# Minibinder variants against the glycine cleavage system transcriptional repressor

The target is the glycine cleavage system transcriptional repressor from Nevskiaceae.

Target sequence: MSAQDSLLSISVLARARANIPLELFRAIRERGCEVEDCRIAPIGDRLAANLVVSGNWSALGRLETALPGIAQKLDLQVRFERCGPREQNPEFRPYAADVIAPQQPDLLVHLLEFFASQDVEVAEISTQKYASNYTGAEMCSVQMVLHVPVNQHPQALRESFMDLCDDLNADGMLDPIKT

Starting binder sequence: SKEEAVARNARVVISLIERANGDISKVAERVFRILRRMLKKLENEKTYSIITKLLKLAFESAKDKEFAKEKIEEFLSEFPKVAKFSKENGLNLN

The two are predicted to dock like this:
Amino acid sequence: MSAQDSLLSISVLARARANIPLELFRAIRERGCEVEDCRIAPIGDRLAANLVVSGNWSALGRLETALPGIAQKLDLQVRFERCGPREQNPEFRPYAADVIAPQQPDLLVHLLEFFASQDVEVAEISTQKYASNYTGAEMCSVQMVLHVPVNQHPQALRESFMDLCDDLNADGMLDPIKT
Amino acid sequence: SKEEAVARNARVVISLIERANGDISKVAERVFRILRRMLKKLENEKTYSIITKLLKLAFESAKDKEFAKEKIEEFLSEFPKVAKFSKENGLNLN
Repeated sequence: MSAQDSLLSISVLARARANIPLELFRAIRERGCEVEDCRIAPIGDRLAANLVVSGNWSALGRLETALPGIAQKLDLQVRFERCGPREQNPEFRPYAADVIAPQQPDLLVHLLEFFASQDVEVAEISTQKYASNYTGAEMCSVQMVLHVPVNQHPQALRESFMDLCDDLNADGMLDPIKT
Repeated sequence: SKEEAVARNARVVISLIERANGDISKVAERVFRILRRMLKKLENEKTYSIITKLLKLAFESAKDKEFAKEKIEEFLSEFPKVAKFSKENGLNLN
């Protein structure tokens, strides 16, 4: 393996069961590997997990060899591939965007197009649909974690974002994330 | 249409007030930003009527009536036509 492929990327899809995260982490740790990064969330009636795992060369090899059996035992769909560490972006500041709007087509596309046009990386997206108890209207809530370049003018970005939200008839917030 | 845009924005305001669960300070800035947007999109008596109802809802929902009154009065000072319409159409902050 090249030095750039010193980590193991693992993607898991399964029917949601409460014990899957624990069993998965145990299997990784039992083989001398360590989880460096992890995203686990329900998606519909499924559980989705994406992990980056480190270990010495033989530990990663043992884990790779074991993963098909772990998948069978736990009834998981698993994909894995050697990878490198996350490439460093230019210096950035993390921001959070929160958007609330009535259900409307292309809301996410408009948001993604906007941040792309501003050279802002979208690191994470989470969405929820809900009905207003007061009106019964179907609403959409969107949370984004953004990586804003340090040379970006934050007030100008916020103003442009608010203009977008005005055009979408949406409530939008854009704030730096405390670190 | 402009009327549809006003209606959609009114739904967002109602949802914000609902989610605040009486703590209007958490949502006040967002609510008034959207009320200003509604006026920018369509300034007529129907929009004033909708805004008056939303201001009533915000005030009635607020646990801290003094805070809500202060913020509503700040907004109305910015929009004299809305202030006049709201006073004539039953907005009471006392």

All structures are computed rather than measured, and every effect on binding is a prediction drawn from them.

## 1. I34V

I34V in the binder is expected to raise affinity for the target. Ile34, in helix 2, rests against the target's Asp171, whereas the shorter valine only grazes it. The binder's Arg19 and Arg30 gain salt bridges to target Asp98, while Arg19 loses its hydrogen bond to target Tyr130 and binder Lys41 its salt bridge to target Asp166. The smaller side chain may let the helices settle closer to Asp98. This variant becomes the current lead.

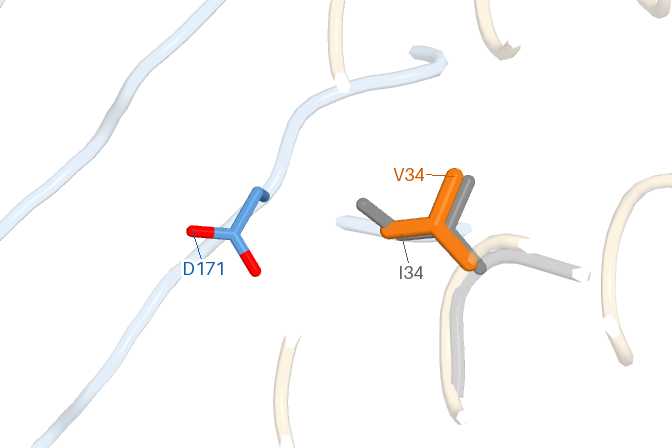
I34V beside target Asp171, with the old side chain in gray, the new one in orange and the target in blue. Each close-up shows one of several predicted models, with close polar atoms joined by dashes; the text goes by what most predictions agree on, which may be fewer bonds.

## 2. E18S

All told, the E18S variant is predicted to bind the target far more weakly. Glu18, in binder helix 1, hydrogen-bonds to the target's Ser132 and to the loop backbone at Asn133 and Tyr134. With serine, the binder cannot be placed reliably, probably because this short, neutral side chain cannot reach the same partners. The lead is unchanged.

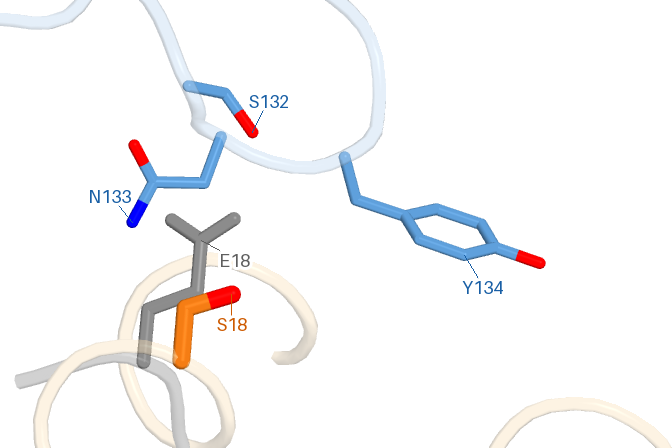
E18S with target Ser132, Asn133 and Tyr134.

## 3. V12A

Upon V12A, the complex is predicted to form far less readily. Val12, in binder helix 1, lies against the target's Pro102 and Asp171, and the alanine variant has no dependable binding mode. Removing the valine's methyl groups plausibly leaves a gap against these strand residues. Valine is retained.

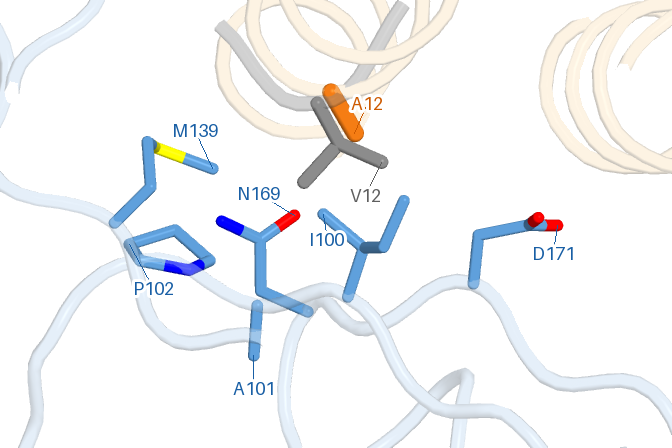
V12A among target residues including Ile100, Pro102 and Asp171.

## 4. R33Q

Grafting R33Q onto the current lead is expected to loosen its grip on the target sharply. Arg33, in binder helix 2, forms a salt bridge with target Asp171 and a hydrogen bond to the backbone of target Gly172. Glutamine is shorter and cannot form the ion pair, which may explain why no well-defined complex emerges. Arginine stays.

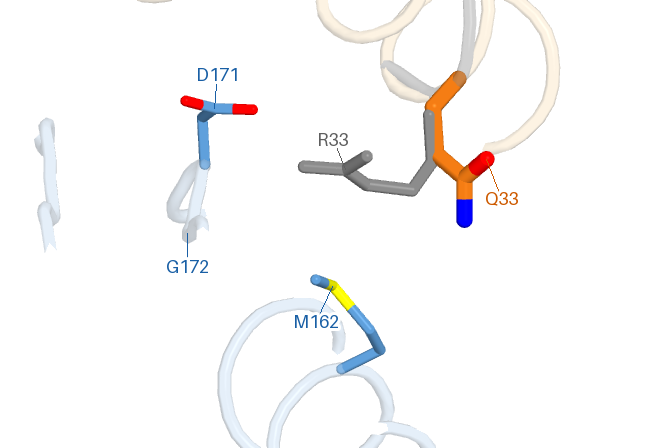
R33Q with target Met162, Asp171 and Gly172.

## 5. V34Y

V34Y in the binder is expected to lower affinity for the target greatly. Val34 makes only light contact with target Asp171, and with tyrosine the binder's placement becomes uncertain. Together with the advantage of valine over isoleucine, this suggests a confined space that an aromatic ring overfills. The lead keeps valine.

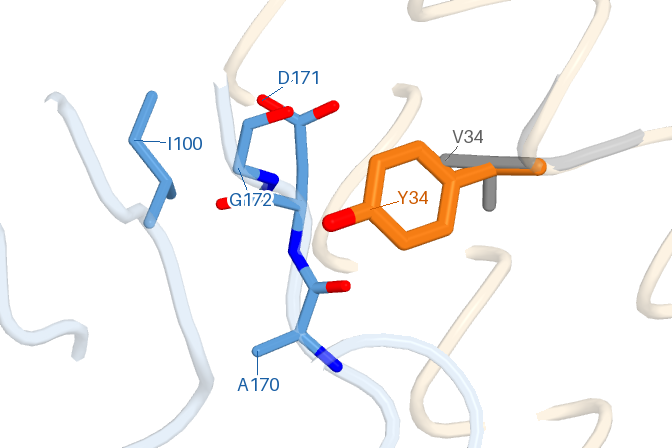
V34Y laid onto the earlier design's pose, near target Ile100, Ala170, Asp171 and Gly172.

## 6. N9R

All told, the N9R variant is predicted to bind the target about as well as the current lead. Asn9, in binder helix 1, touches and hydrogen-bonds to target Asn169. Arginine keeps a hydrogen bond there and reaches target Asp166, adding a salt bridge and a backbone hydrogen bond. Losses elsewhere may offset this: binder Arg37 releases the backbone of target Ala170, and binder Arg30 loses its packing against target Asp171. The mutation is not adopted.

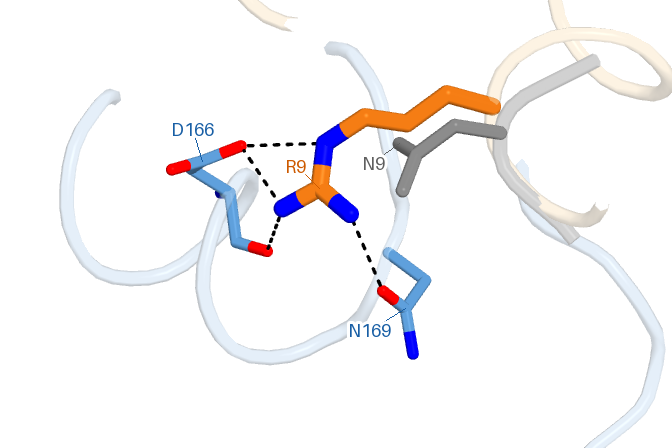
N9R with target Asp166 and Asn169.

## 7. R37F

Upon R37F, the complex is expected to form less readily. Arg37, in binder helix 2, makes a salt bridge to target Asp166 and a hydrogen bond to the backbone of target Ala170. Phenylalanine still touches Asp166 but supplies neither polar interaction, and binder Asn9 loses its hydrogen bond to target Asn169. A restored salt bridge from binder Lys41 to Asp166 apparently does not compensate, and arginine is kept.

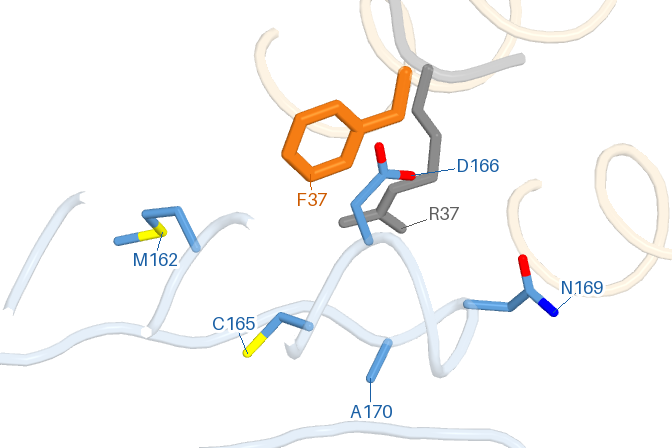
R37F among target residues including Asp166, Asn169 and Ala170.

## 8. R30N

Grafting R30N onto the current lead is predicted to weaken its grip severely. Arg30, in binder helix 2, pairs with the target's Asp98 and Asp171 and lies against its Met173. The asparagine variant gives no trustworthy complex, probably because it lacks the length and charge to span these carboxylates. The lead stands.

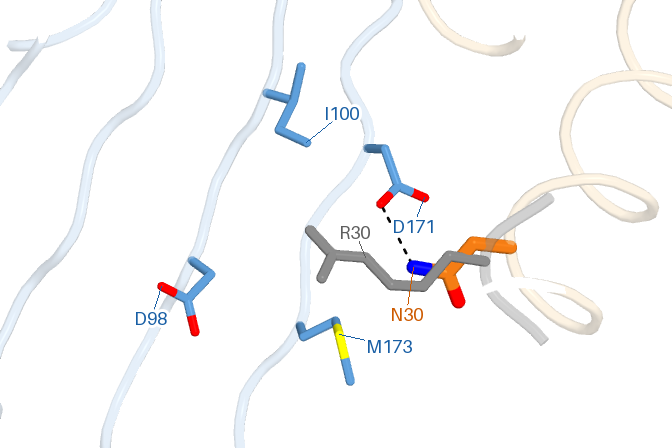
R30N with target Asp98, Ile100, Asp171 and Met173.

## 9. N9Q

N9Q in the binder is expected to leave affinity for the target essentially intact. The longer amide hydrogen-bonds to target Asp166 instead of target Asn169. The binder's Lys41 takes over the Asp166 salt bridge from its Arg37, and its Arg8 and Leu16 gain contact with target Asn169 and Ile100, respectively. These exchanges seem to balance, and asparagine remains.

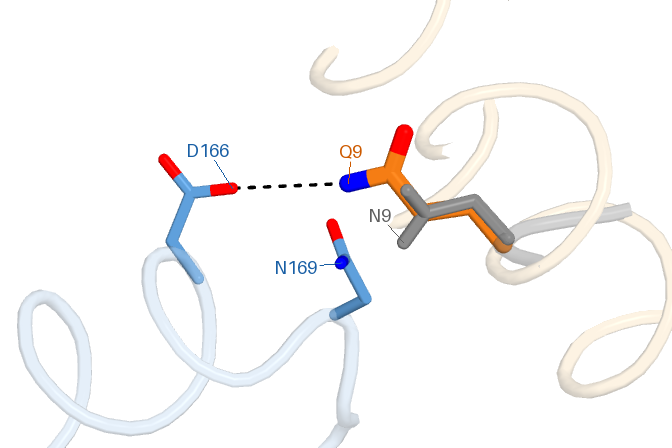
N9Q with target Asp166 and Asn169.

## 10. E18F

All told, the E18F variant is predicted to bind far more weakly. Phenylalanine cannot reproduce the hydrogen bonds from binder Glu18 to target Ser132 and the adjoining loop, and no reliable bound arrangement results. Bulk beside target Tyr134 appears to be no substitute for these bonds, so the mutation is dropped.

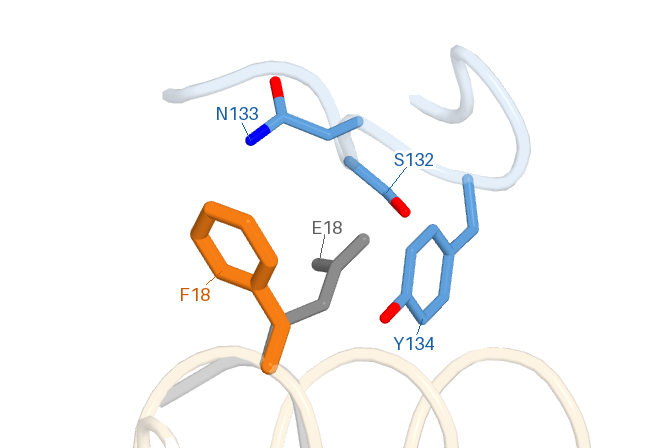
E18F laid onto the earlier design's pose, with target Ser132, Asn133 and Tyr134.

## 11. E18L

Upon E18L, the complex is expected to form much less readily. Leucine is close to glutamate in size but offers the target's Ser132 and loop backbone no hydrogen-bonding group, and the binding mode is again unresolved. With serine and phenylalanine also strongly disfavored, the carboxylate is probably what matters. Binder Glu18 is retained.

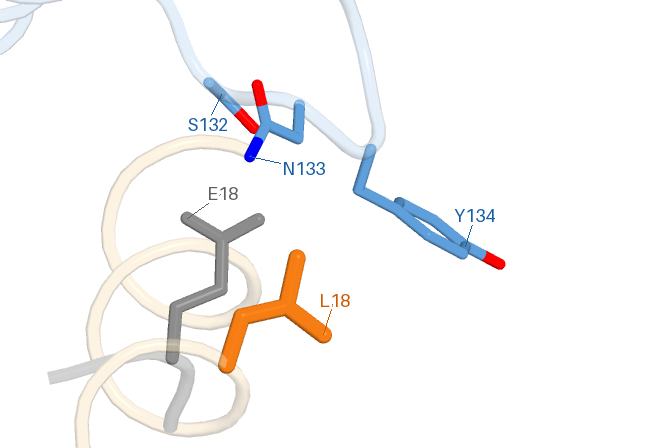
E18L with target Ser132, Asn133 and Tyr134.

## 12. R8Q

Grafting R8Q onto the current lead is predicted to improve its grip on the target. Arg8, in binder helix 1, rests on target Pro102; glutamine keeps that contact and also meets target Asn169. Binder Leu16 now touches target Ile100, and binder Lys41 regains its salt bridge to target Asp166. Similar gains accompany N9Q, but here binder Arg37 keeps its own salt bridge, which may contribute to the difference. This variant becomes the current lead.

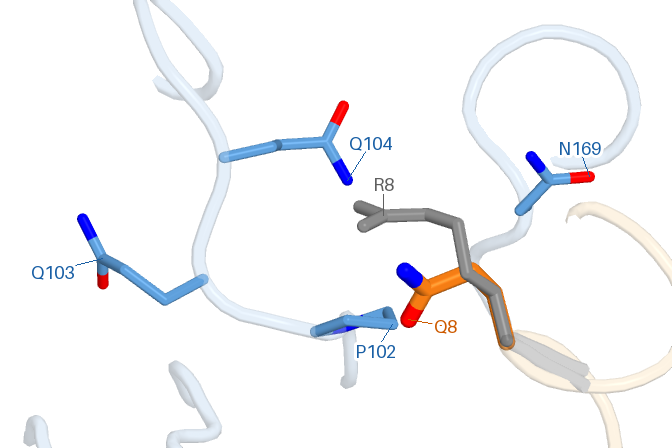
R8Q with target Pro102, Gln103, Gln104 and Asn169.

## 13. Q8Y

Q8Y in the binder is expected to lower affinity for the target. Tyrosine touches the target's Pro102 and Asn169 just as glutamine does, so the contacts do not explain the decline. Since glutamine also outperforms arginine, the site may prefer a side chain of moderate size. Glutamine stays.

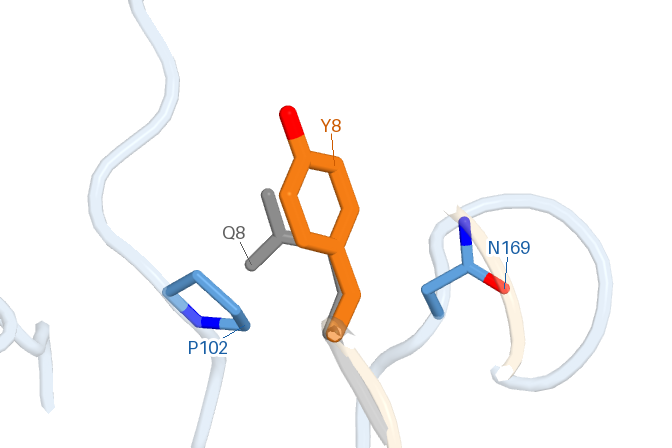
Q8Y with target Pro102 and Asn169.

## 14. N9Q

All told, the N9Q variant, now made alongside binder Gln8, is predicted to bind much as the current lead does. Glutamine stays in contact with target Asn169 but gives up asparagine's hydrogen bond to it, suggesting that this bond contributes little. The lead is unchanged.

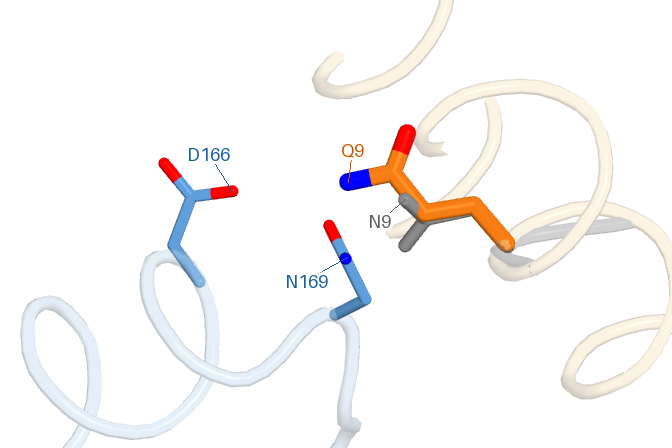
N9Q beside target Asp166 and Asn169.

## 15. I14A

Upon I14A, the complex is predicted to form more readily. Ile14, in binder helix 1, lies against the target's loop residues Tyr134 and Thr135, which alanine scarcely reaches. Binder Glu18 gains a hydrogen bond to target Asn133 while losing that to the Tyr134 backbone. Binder Ser15 trades its hydrogen bond to target Tyr130 for contact with target Ile100 and Met139, and binder Arg19 leaves Ile100. Less bulk against the loop may allow the helix to seat better. This variant becomes the current lead.

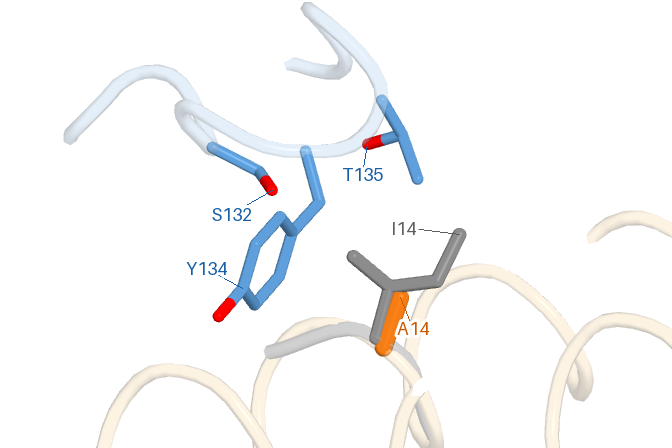
I14A with target Ser132, Tyr134 and Thr135.

## 16. R37Q

Grafting R37Q onto the current lead is expected to loosen its grip on the target. Glutamine remains against target Asp166 but loses arginine's salt bridge to it and the hydrogen bond to the target's Ala170 backbone. Packing shifts along binder helix 1, where Asn9 and Arg19 lose hydrogen bonds to target Asn169 and Ser141, respectively. As with phenylalanine, the missing charge and reach are likely responsible. Arginine is kept.

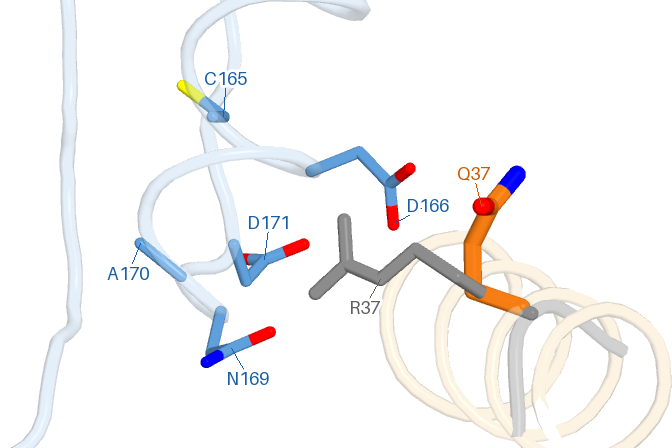
R37Q among target residues including Asp166, Asn169 and Ala170.

## Final design

The best design carries R8Q, I14A and I34V and is predicted to bind far better than the starting binder.

Final binder sequence: SKEEAVAQNARVVASLIERANGDISKVAERVFRVLRRMLKKLENEKTYSIITKLLKLAFESAKDKEFAKEKIEEFLSEFPKVAKFSKENGLNLN

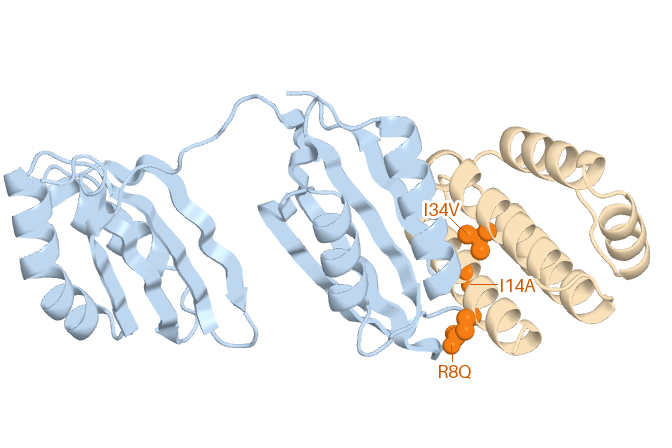
The final complex, with the target in pale blue, the binder in pale orange and the side chains changed from the start as orange spheres.

## What the target wants from a binder

The predictions favor long, positively charged side chains on binder helix 2, facing the target's acidic surface. Arg30 pairs with target Asp98 and Asp171, Arg33 with Asp171, and Arg37 with target Asp166. Every neutral replacement tried is unfavorable, most severely at positions 30 and 33. On helix 1, they favor Glu18 for hydrogen bonding to target Ser132 and the following loop, and Val12 for nonpolar contact with target Pro102. Short or nonpolar residues at position 18 and alanine at position 12 are best avoided.

Around these anchors, modest size is favored: alanine at binder position 14, valine at 34 and glutamine at 8, while position 9 accepts asparagine, glutamine or arginine about equally. Extra bulk at positions 8, 14 and 34 is predicted to weaken binding, most of all tyrosine at 34.